# Minibinder design against a Hydrogenophilus host attachment protein

The target was a host attachment protein from Hydrogenophilus, or possibly one domain of it. Its site was a largely helical surface bordered by loops and a strand, and the binder was a 93-residue miniprotein.

Target sequence: MKKTWVVVANASTAKIYQALNAKGELALITTLSHPESRLRNQDLVTDKQKEHHNGGAATPHDGERISPKAVEAQRFAHEIAAYLKEGRVQQQFERLIVAAAPQFKGVLIAALDAATAKLVEKSIDKDYTQEDERTLGERLAESIRYAA

Starting binder: GEEERKKENERKARVAERLIDILETKEFKKAEELIAVAKAVKKIVPEDDHGTVDGYIELVEEASPGGFAAVVAFVVKALINLLIMLLNQIANQ

A model of the two together, with the target as the first chain:
């Protein structure tokens, strides 16, 4: 079986597992956290919030589309991508299974370098961050076995 | 069965390679141009990625004129990564 990592994530939490066998048994490698992603936009300090106090009724579209919450999701996706890149460079996995809800999965896929993206053999539009290891392994057993 | 699946994967691989070439070489001046490519990507990626591609389409549709270039760069990279994933999945079957 190829060395396989499983990443389950949302905008604030990522859990990265090693698949121990083709039957779907998993071992947690690490948990990454980005609690800033749970803050409301008004609770995040941005230059646009400070500009609002200057009395401008400017639209948020003056060359910027990215909300403060989207910025935090991108920062977390880059943190996850960096962890995965390091694992790839250290030859800790040969394939990757990724599960996240569509919005965050899209941000995460965009953050991967091409070499890491190439190793993603399956991606799933589900937030599994609240699943325990046994339940997660049962849900992903086919994906782990199929890609082996 | 297996022969039909193999022929379908070959068609998807050829389409994916053309779409990567377009994404790498074209200057996207209008939202509609990139949205058309994203819809073509959606037609060949697994259903489990359709929501992700729909999110990219929405992001392009909602881009402001001043933010358009940044949104294009983000979506182009994301779509190329999805197509690279697809090509590798096909090659490993």

Binder helix 4 lay across target residues V107, I109, A110 and A117, while helix 3 met target K105, G106 and the strand around S123. Every structure and binding outcome here was computed, and none came from an experiment. Each design added a binder mutation to the current lead, initially the starting binder.

## The central contacts of helices 3 and 4

A78S changed a helix 4 alanine that rested on target A110. Predicted binding strength was far lower than for the current lead. Serine still reached A110, so the likely cost was burying a hydroxyl against a methyl group that could not hydrogen-bond to it.

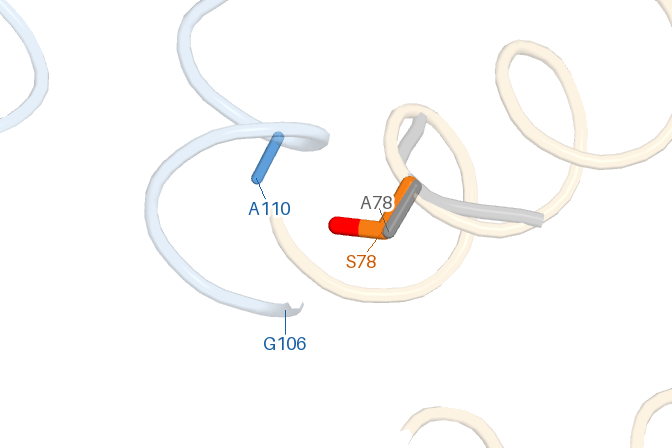
A78S near target G106 and A110, with the old side chain gray, the new one orange and target residues blue. Dashes in these pictures mark polar contacts in a single prediction; a bond that most other predictions lack is treated as absent in the text.

T52S removed a methyl from the helix 3 threonine that packed on target K105 and hydrogen-bonded to D125. The modelled interface bound worse. Serine only grazed target P102, K105 and G106, while binder D48 lost its salt bridge to K122 and sat near the like-charged D125. The methyl probably both filled space and oriented the hydroxyl.

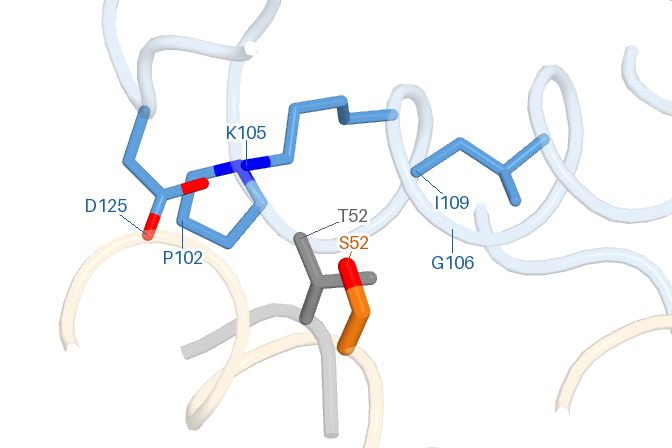
T52S with target P102, K105, G106, I109 and D125.

M85F replaced a methionine nestled against target I109, A117 and V120. The variant was expected to lose affinity. Phenylalanine kept those contacts and added L112 and S123, but binder N88 and Q89 stopped packing on target K118 and E121. Despite new contacts elsewhere, the rigid ring may have seated the helix less well than flexible methionine.

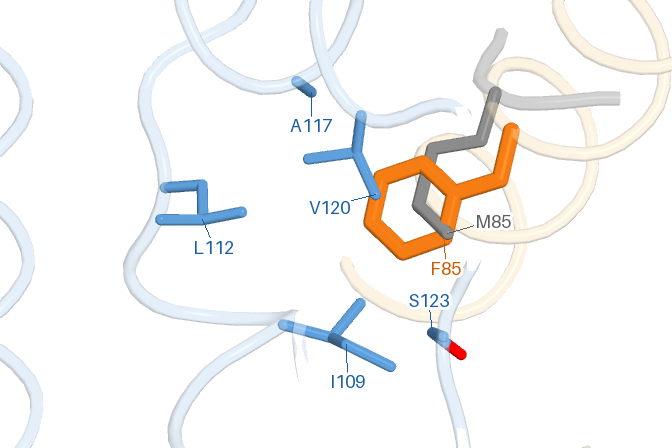
M85F with target I109, L112, A117, V120 and S123.

## Along helix 4

G67Y put a ring on a glycine that had no steady contact with the target. Relative to the current lead, it made the predicted interaction weaker. Tyrosine merely brushed target E64, and the contacts did not explain the loss.

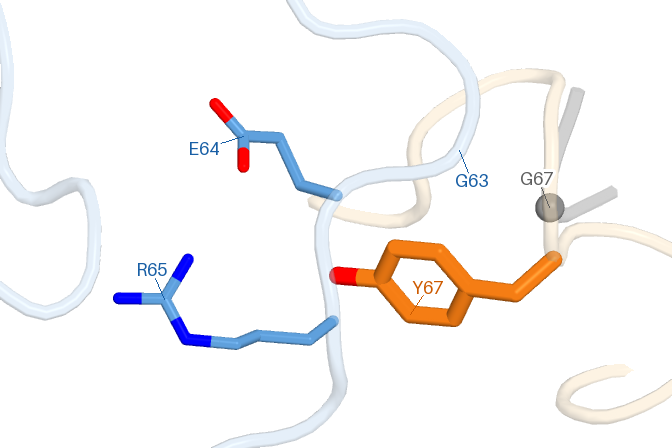
G67Y near target G63, E64 and R65.

F74G removed the binder ring that lay on target V107 and A110. Our calculations indicated that this strongly disfavored complex formation. Glycine hardly reached A110, presumably leaving a hydrophobic patch uncovered, and it also tends to destabilize helices.

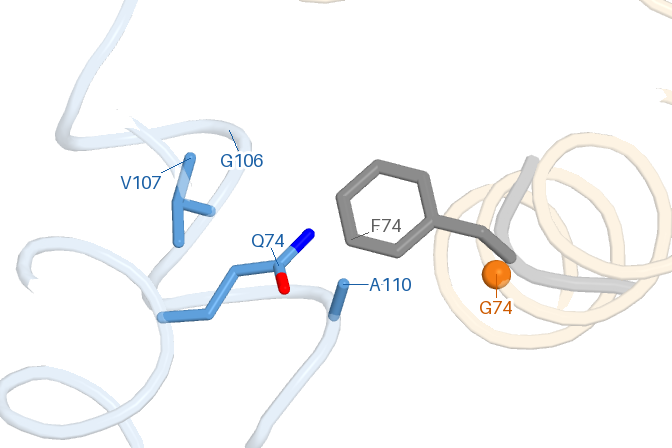
Binder F74G with target Q74, G106, V107 and A110.

K77L replaced a lysine that hydrogen-bonded to the backbone of target A110. With it applied, predicted binding was sharply reduced. Leucine made only glancing contact with A110. Backbone carbonyls at a helix end often accept hydrogen bonds from a lysine amine, which leucine could not supply.

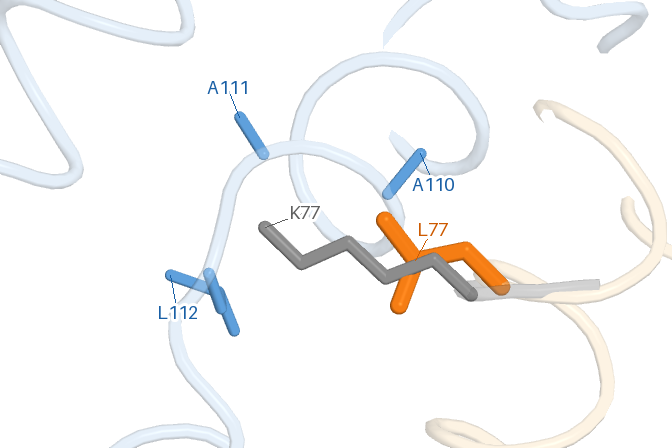
K77L beside target A110, A111 and L112.

Q89Y changed a glutamine that packed on target E121 and hydrogen-bonded to its backbone. Computed binding strength fell below that of the current lead. Tyrosine only skimmed target E121 and Y146, apparently giving up a well-placed amide for little packing.

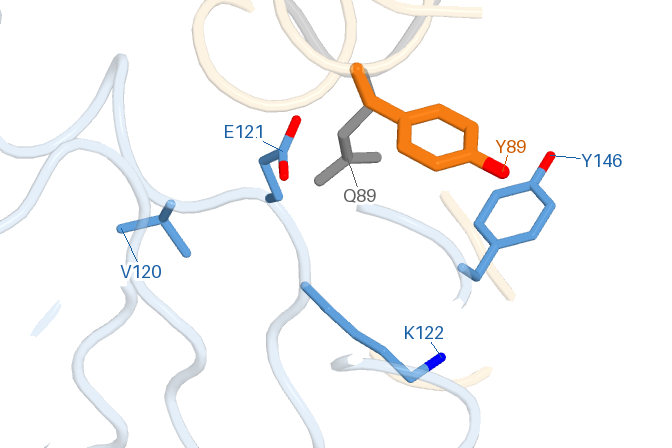
Q89Y near target V120, E121, K122 and Y146.

A70Y enlarged an alanine that made no lasting contact with the target. The modelled interface bound better, and this design became the current lead. Tyrosine packed on target R65 and I66 and hydrogen-bonded to target Q74, which binder F74 now touched too. Extending the interface toward this loop was one possible reason for the gain.

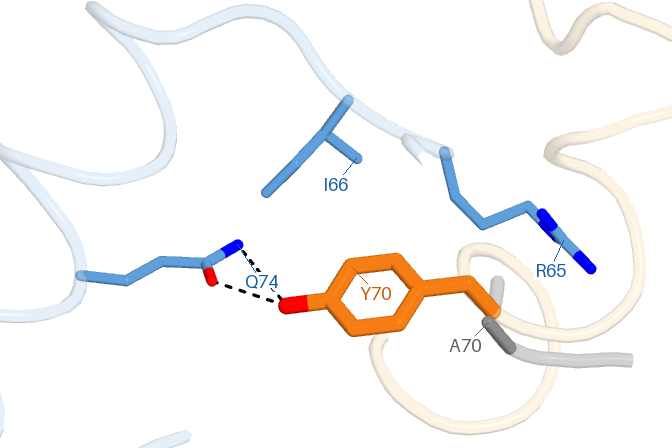
A70Y with target R65, I66 and Q74.

K77E reversed the charge of the lysine, which in the current lead both packed on target A110 and bonded to its backbone. The variant was predicted to lose much of its affinity. Glutamate held no steady target contact. Like leucine it lacked a donor, and its negative charge probably suited the backbone carbonyls poorly.

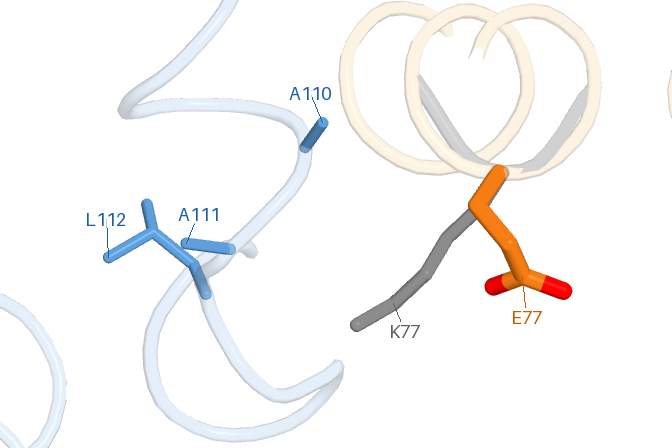
K77E beside target A110, A111 and L112.

## The target's central helix and neighboring loop

T52W put the largest side chain where threonine met target K105 and D125. Relative to the current lead, it made the computed interaction far weaker. No reliable bound arrangement emerged, suggesting that the indole could not fit this close to the target.

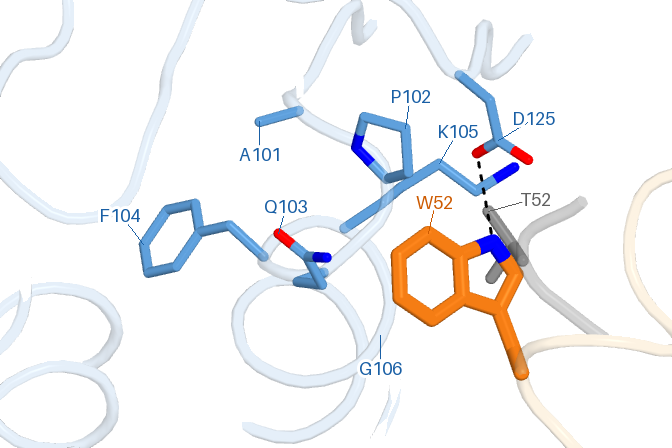
T52W with target residues A101 to G106 and D125.

N81E replaced an asparagine that hydrogen-bonded to the backbones of target I109 and L112 and packed on A117. Our calculations indicated that it heavily disfavored complex formation. The binder's placement became uncertain. An asparagine amide can donate to backbone carbonyls, whereas the longer, charged glutamate would probably be repelled by them.

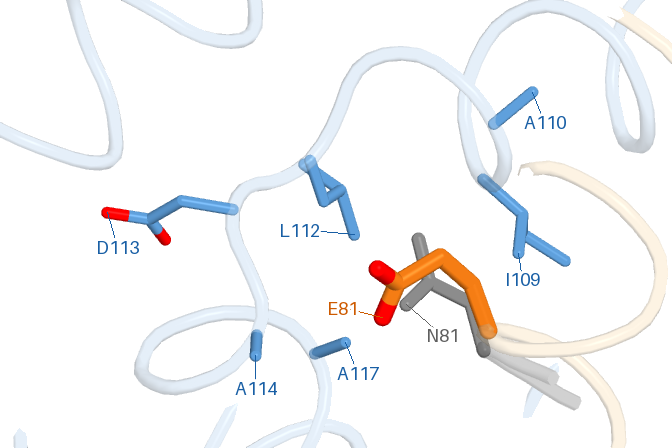
N81E with target I109, A110, L112, D113, A114 and A117.

Y70R exchanged the tyrosine touching target R65, I66 and Q74 for a long, positive side chain. Binding was presumably maintained, and the current lead kept its tyrosine. Arginine packed only on I66, and binder F74 lost contact with target Q74. The ring and its hydrogen bond therefore seemed dispensable.

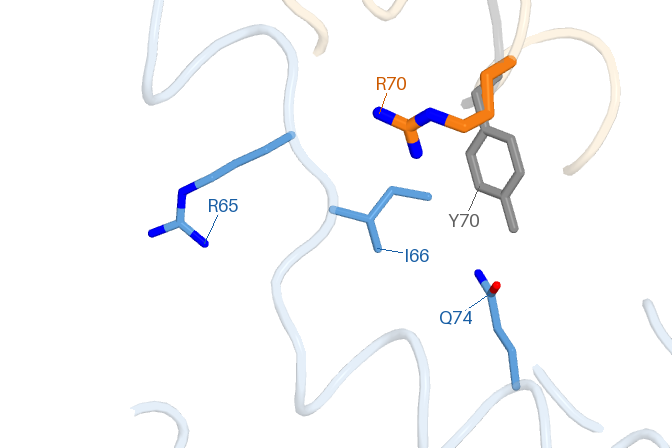
Y70R with target R65, I66 and Q74.

T52F placed a phenyl ring at the threonine contacting target K105 and D125. Predicted binding strength was far below that of the current lead. As with tryptophan, the complex could not be modelled with confidence, again pointing to a shortage of room.

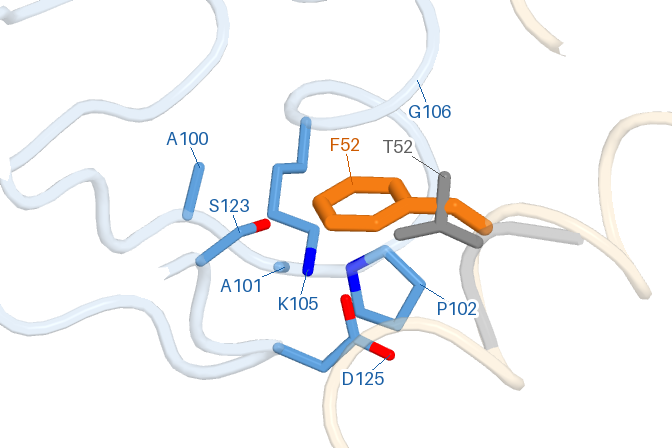
T52F laid onto the earlier design's pose, with target A100, A101, P102, K105, G106, S123 and D125.

F74Y added a hydroxyl to the binder ring that covered target Q74, V107 and A110. The modelled interface bound about the same, and the mutation was not kept. Tyrosine retained Q74 and A110 but lost V107, while binder T52 lost its K105 and D125 contacts and Q89 its bond to E121. Taken with the glycine result, this suggested that having a ring over A110 mattered most.

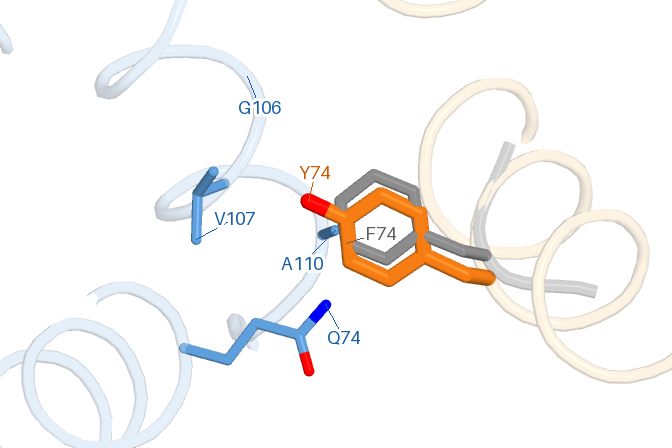
Binder F74Y with target Q74, G106, V107 and A110.

Y70D put a short acid in place of the tyrosine against target R65, I66 and Q74. The variant was expected to keep roughly the affinity of the current lead, which stayed unchanged. Aspartate had no steady target contact, and binder F74 again lost target Q74. Since three very different residues performed alike here, the contacts did not explain tyrosine's earlier advantage over alanine.

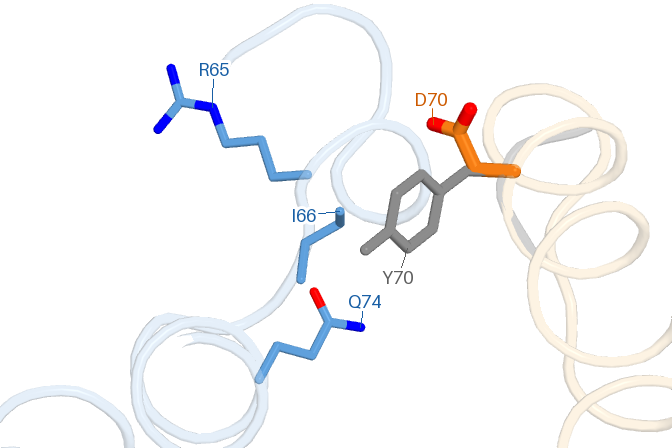
Y70D with target R65, I66 and Q74.

N81S shortened the asparagine that bonded to the target backbone at I109 and L112 and lay on A117. Relative to the current lead, it made the predicted interaction much weaker. Serine scarcely touched those three residues, and binder K77 stopped packing on A110. Together with the glutamate result, this implied a need for both the reach and the donor group of the amide.

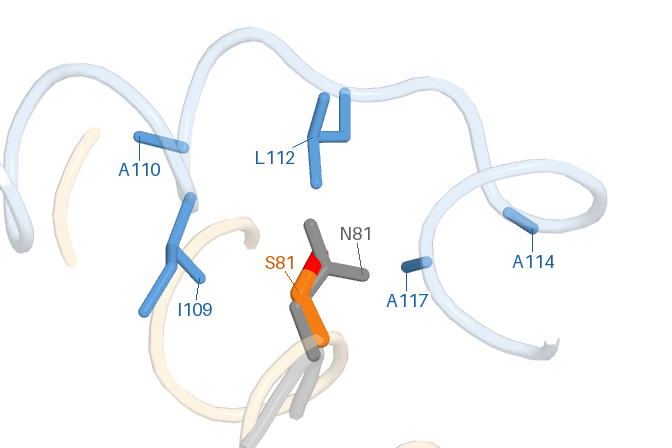
N81S with target I109, A110, L112, A114 and A117.

## Helix 3 against the target helix

T52L substituted a larger, nonpolar side chain for the threonine at target K105 and D125. Our calculations indicated that it strongly disfavored complex formation. Leucine packed on K105 and G106 but could not bond to D125. Binder I84 gained target A114, yet D48 and D49 lost hydrogen bonds to K105 and S123, and Q89 stopped packing on E121. Even moderate bulk here seemed to disturb the surrounding polar network.

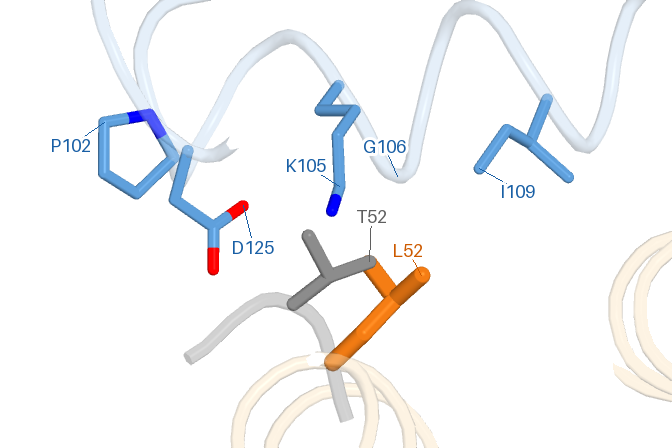
T52L with target P102, K105, G106, I109 and D125.

G55W put an indole on a helix 3 glycine with no steady target contact. With it applied, predicted binding was enhanced, and this design became the current lead. Tryptophan lay across target Q103, G106 and V107. Binder T52 gained a hydrogen bond to the P102 backbone but stopped packing on K105, and Q89 lost its bond to E121. Target G106, having no side chain, probably left a flat surface for the ring, and replacing the binder's glycine may also have steadied helix 3.

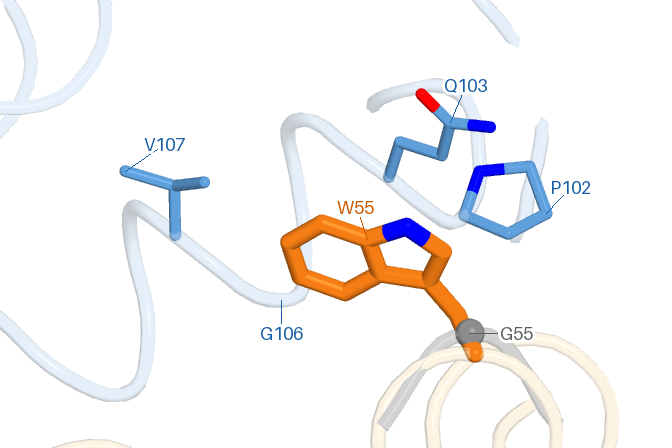
G55W with target P102, Q103, G106 and V107.

## What the target wants

The best design overall was G55W/A70Y. It was predicted to bind far better than the starting binder, with a confidently modelled interface.

Final binder: GEEERKKENERKARVAERLIDILETKEFKKAEELIAVAKAVKKIVPEDDHGTVDWYIELVEEASPGGFAYVVAFVVKALINLLIMLLNQIANQ

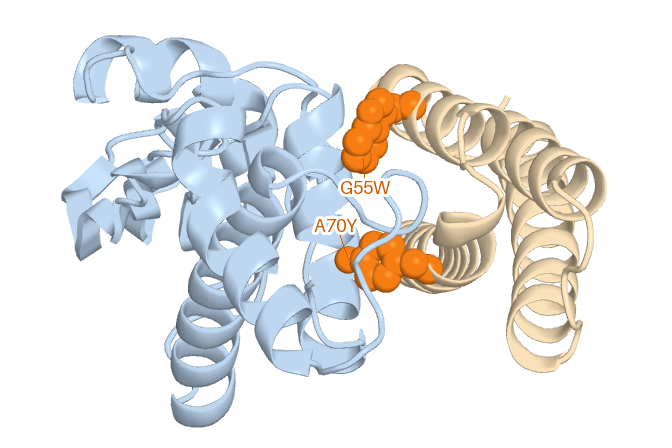
The whole final complex, with the target pale blue, the binder pale orange and the side chains that differ from the start as orange spheres.

The predictions favored close nonpolar cover of the target helix from Q103 to A110: tryptophan at binder position 55, phenylalanine or tyrosine at 74, and alanine rather than serine at 78. Farther along, methionine at 85 suited target I109 and V120 better than phenylalanine.

They also favored hydrogen-bond donors aimed at the target backbone from I109 to L112, with lysine at binder position 77 and asparagine at 81. Position 52 needed a small, branched, polar side chain, and threonine beat both smaller and larger replacements. Position 70 was permissive: tyrosine improved on alanine, and arginine or aspartate did about as well as tyrosine. Binder D48, D49, Y56, L82, I84 and N88 also carried contacts, but were never varied.

The predictions argued most strongly against bulk at binder position 52, glycine at 74, serine at 78, and acids or other replacements for the donors at 77 and 81. Tyrosine at the peripheral positions 67 and 89, where it found little to pack on, was also best avoided.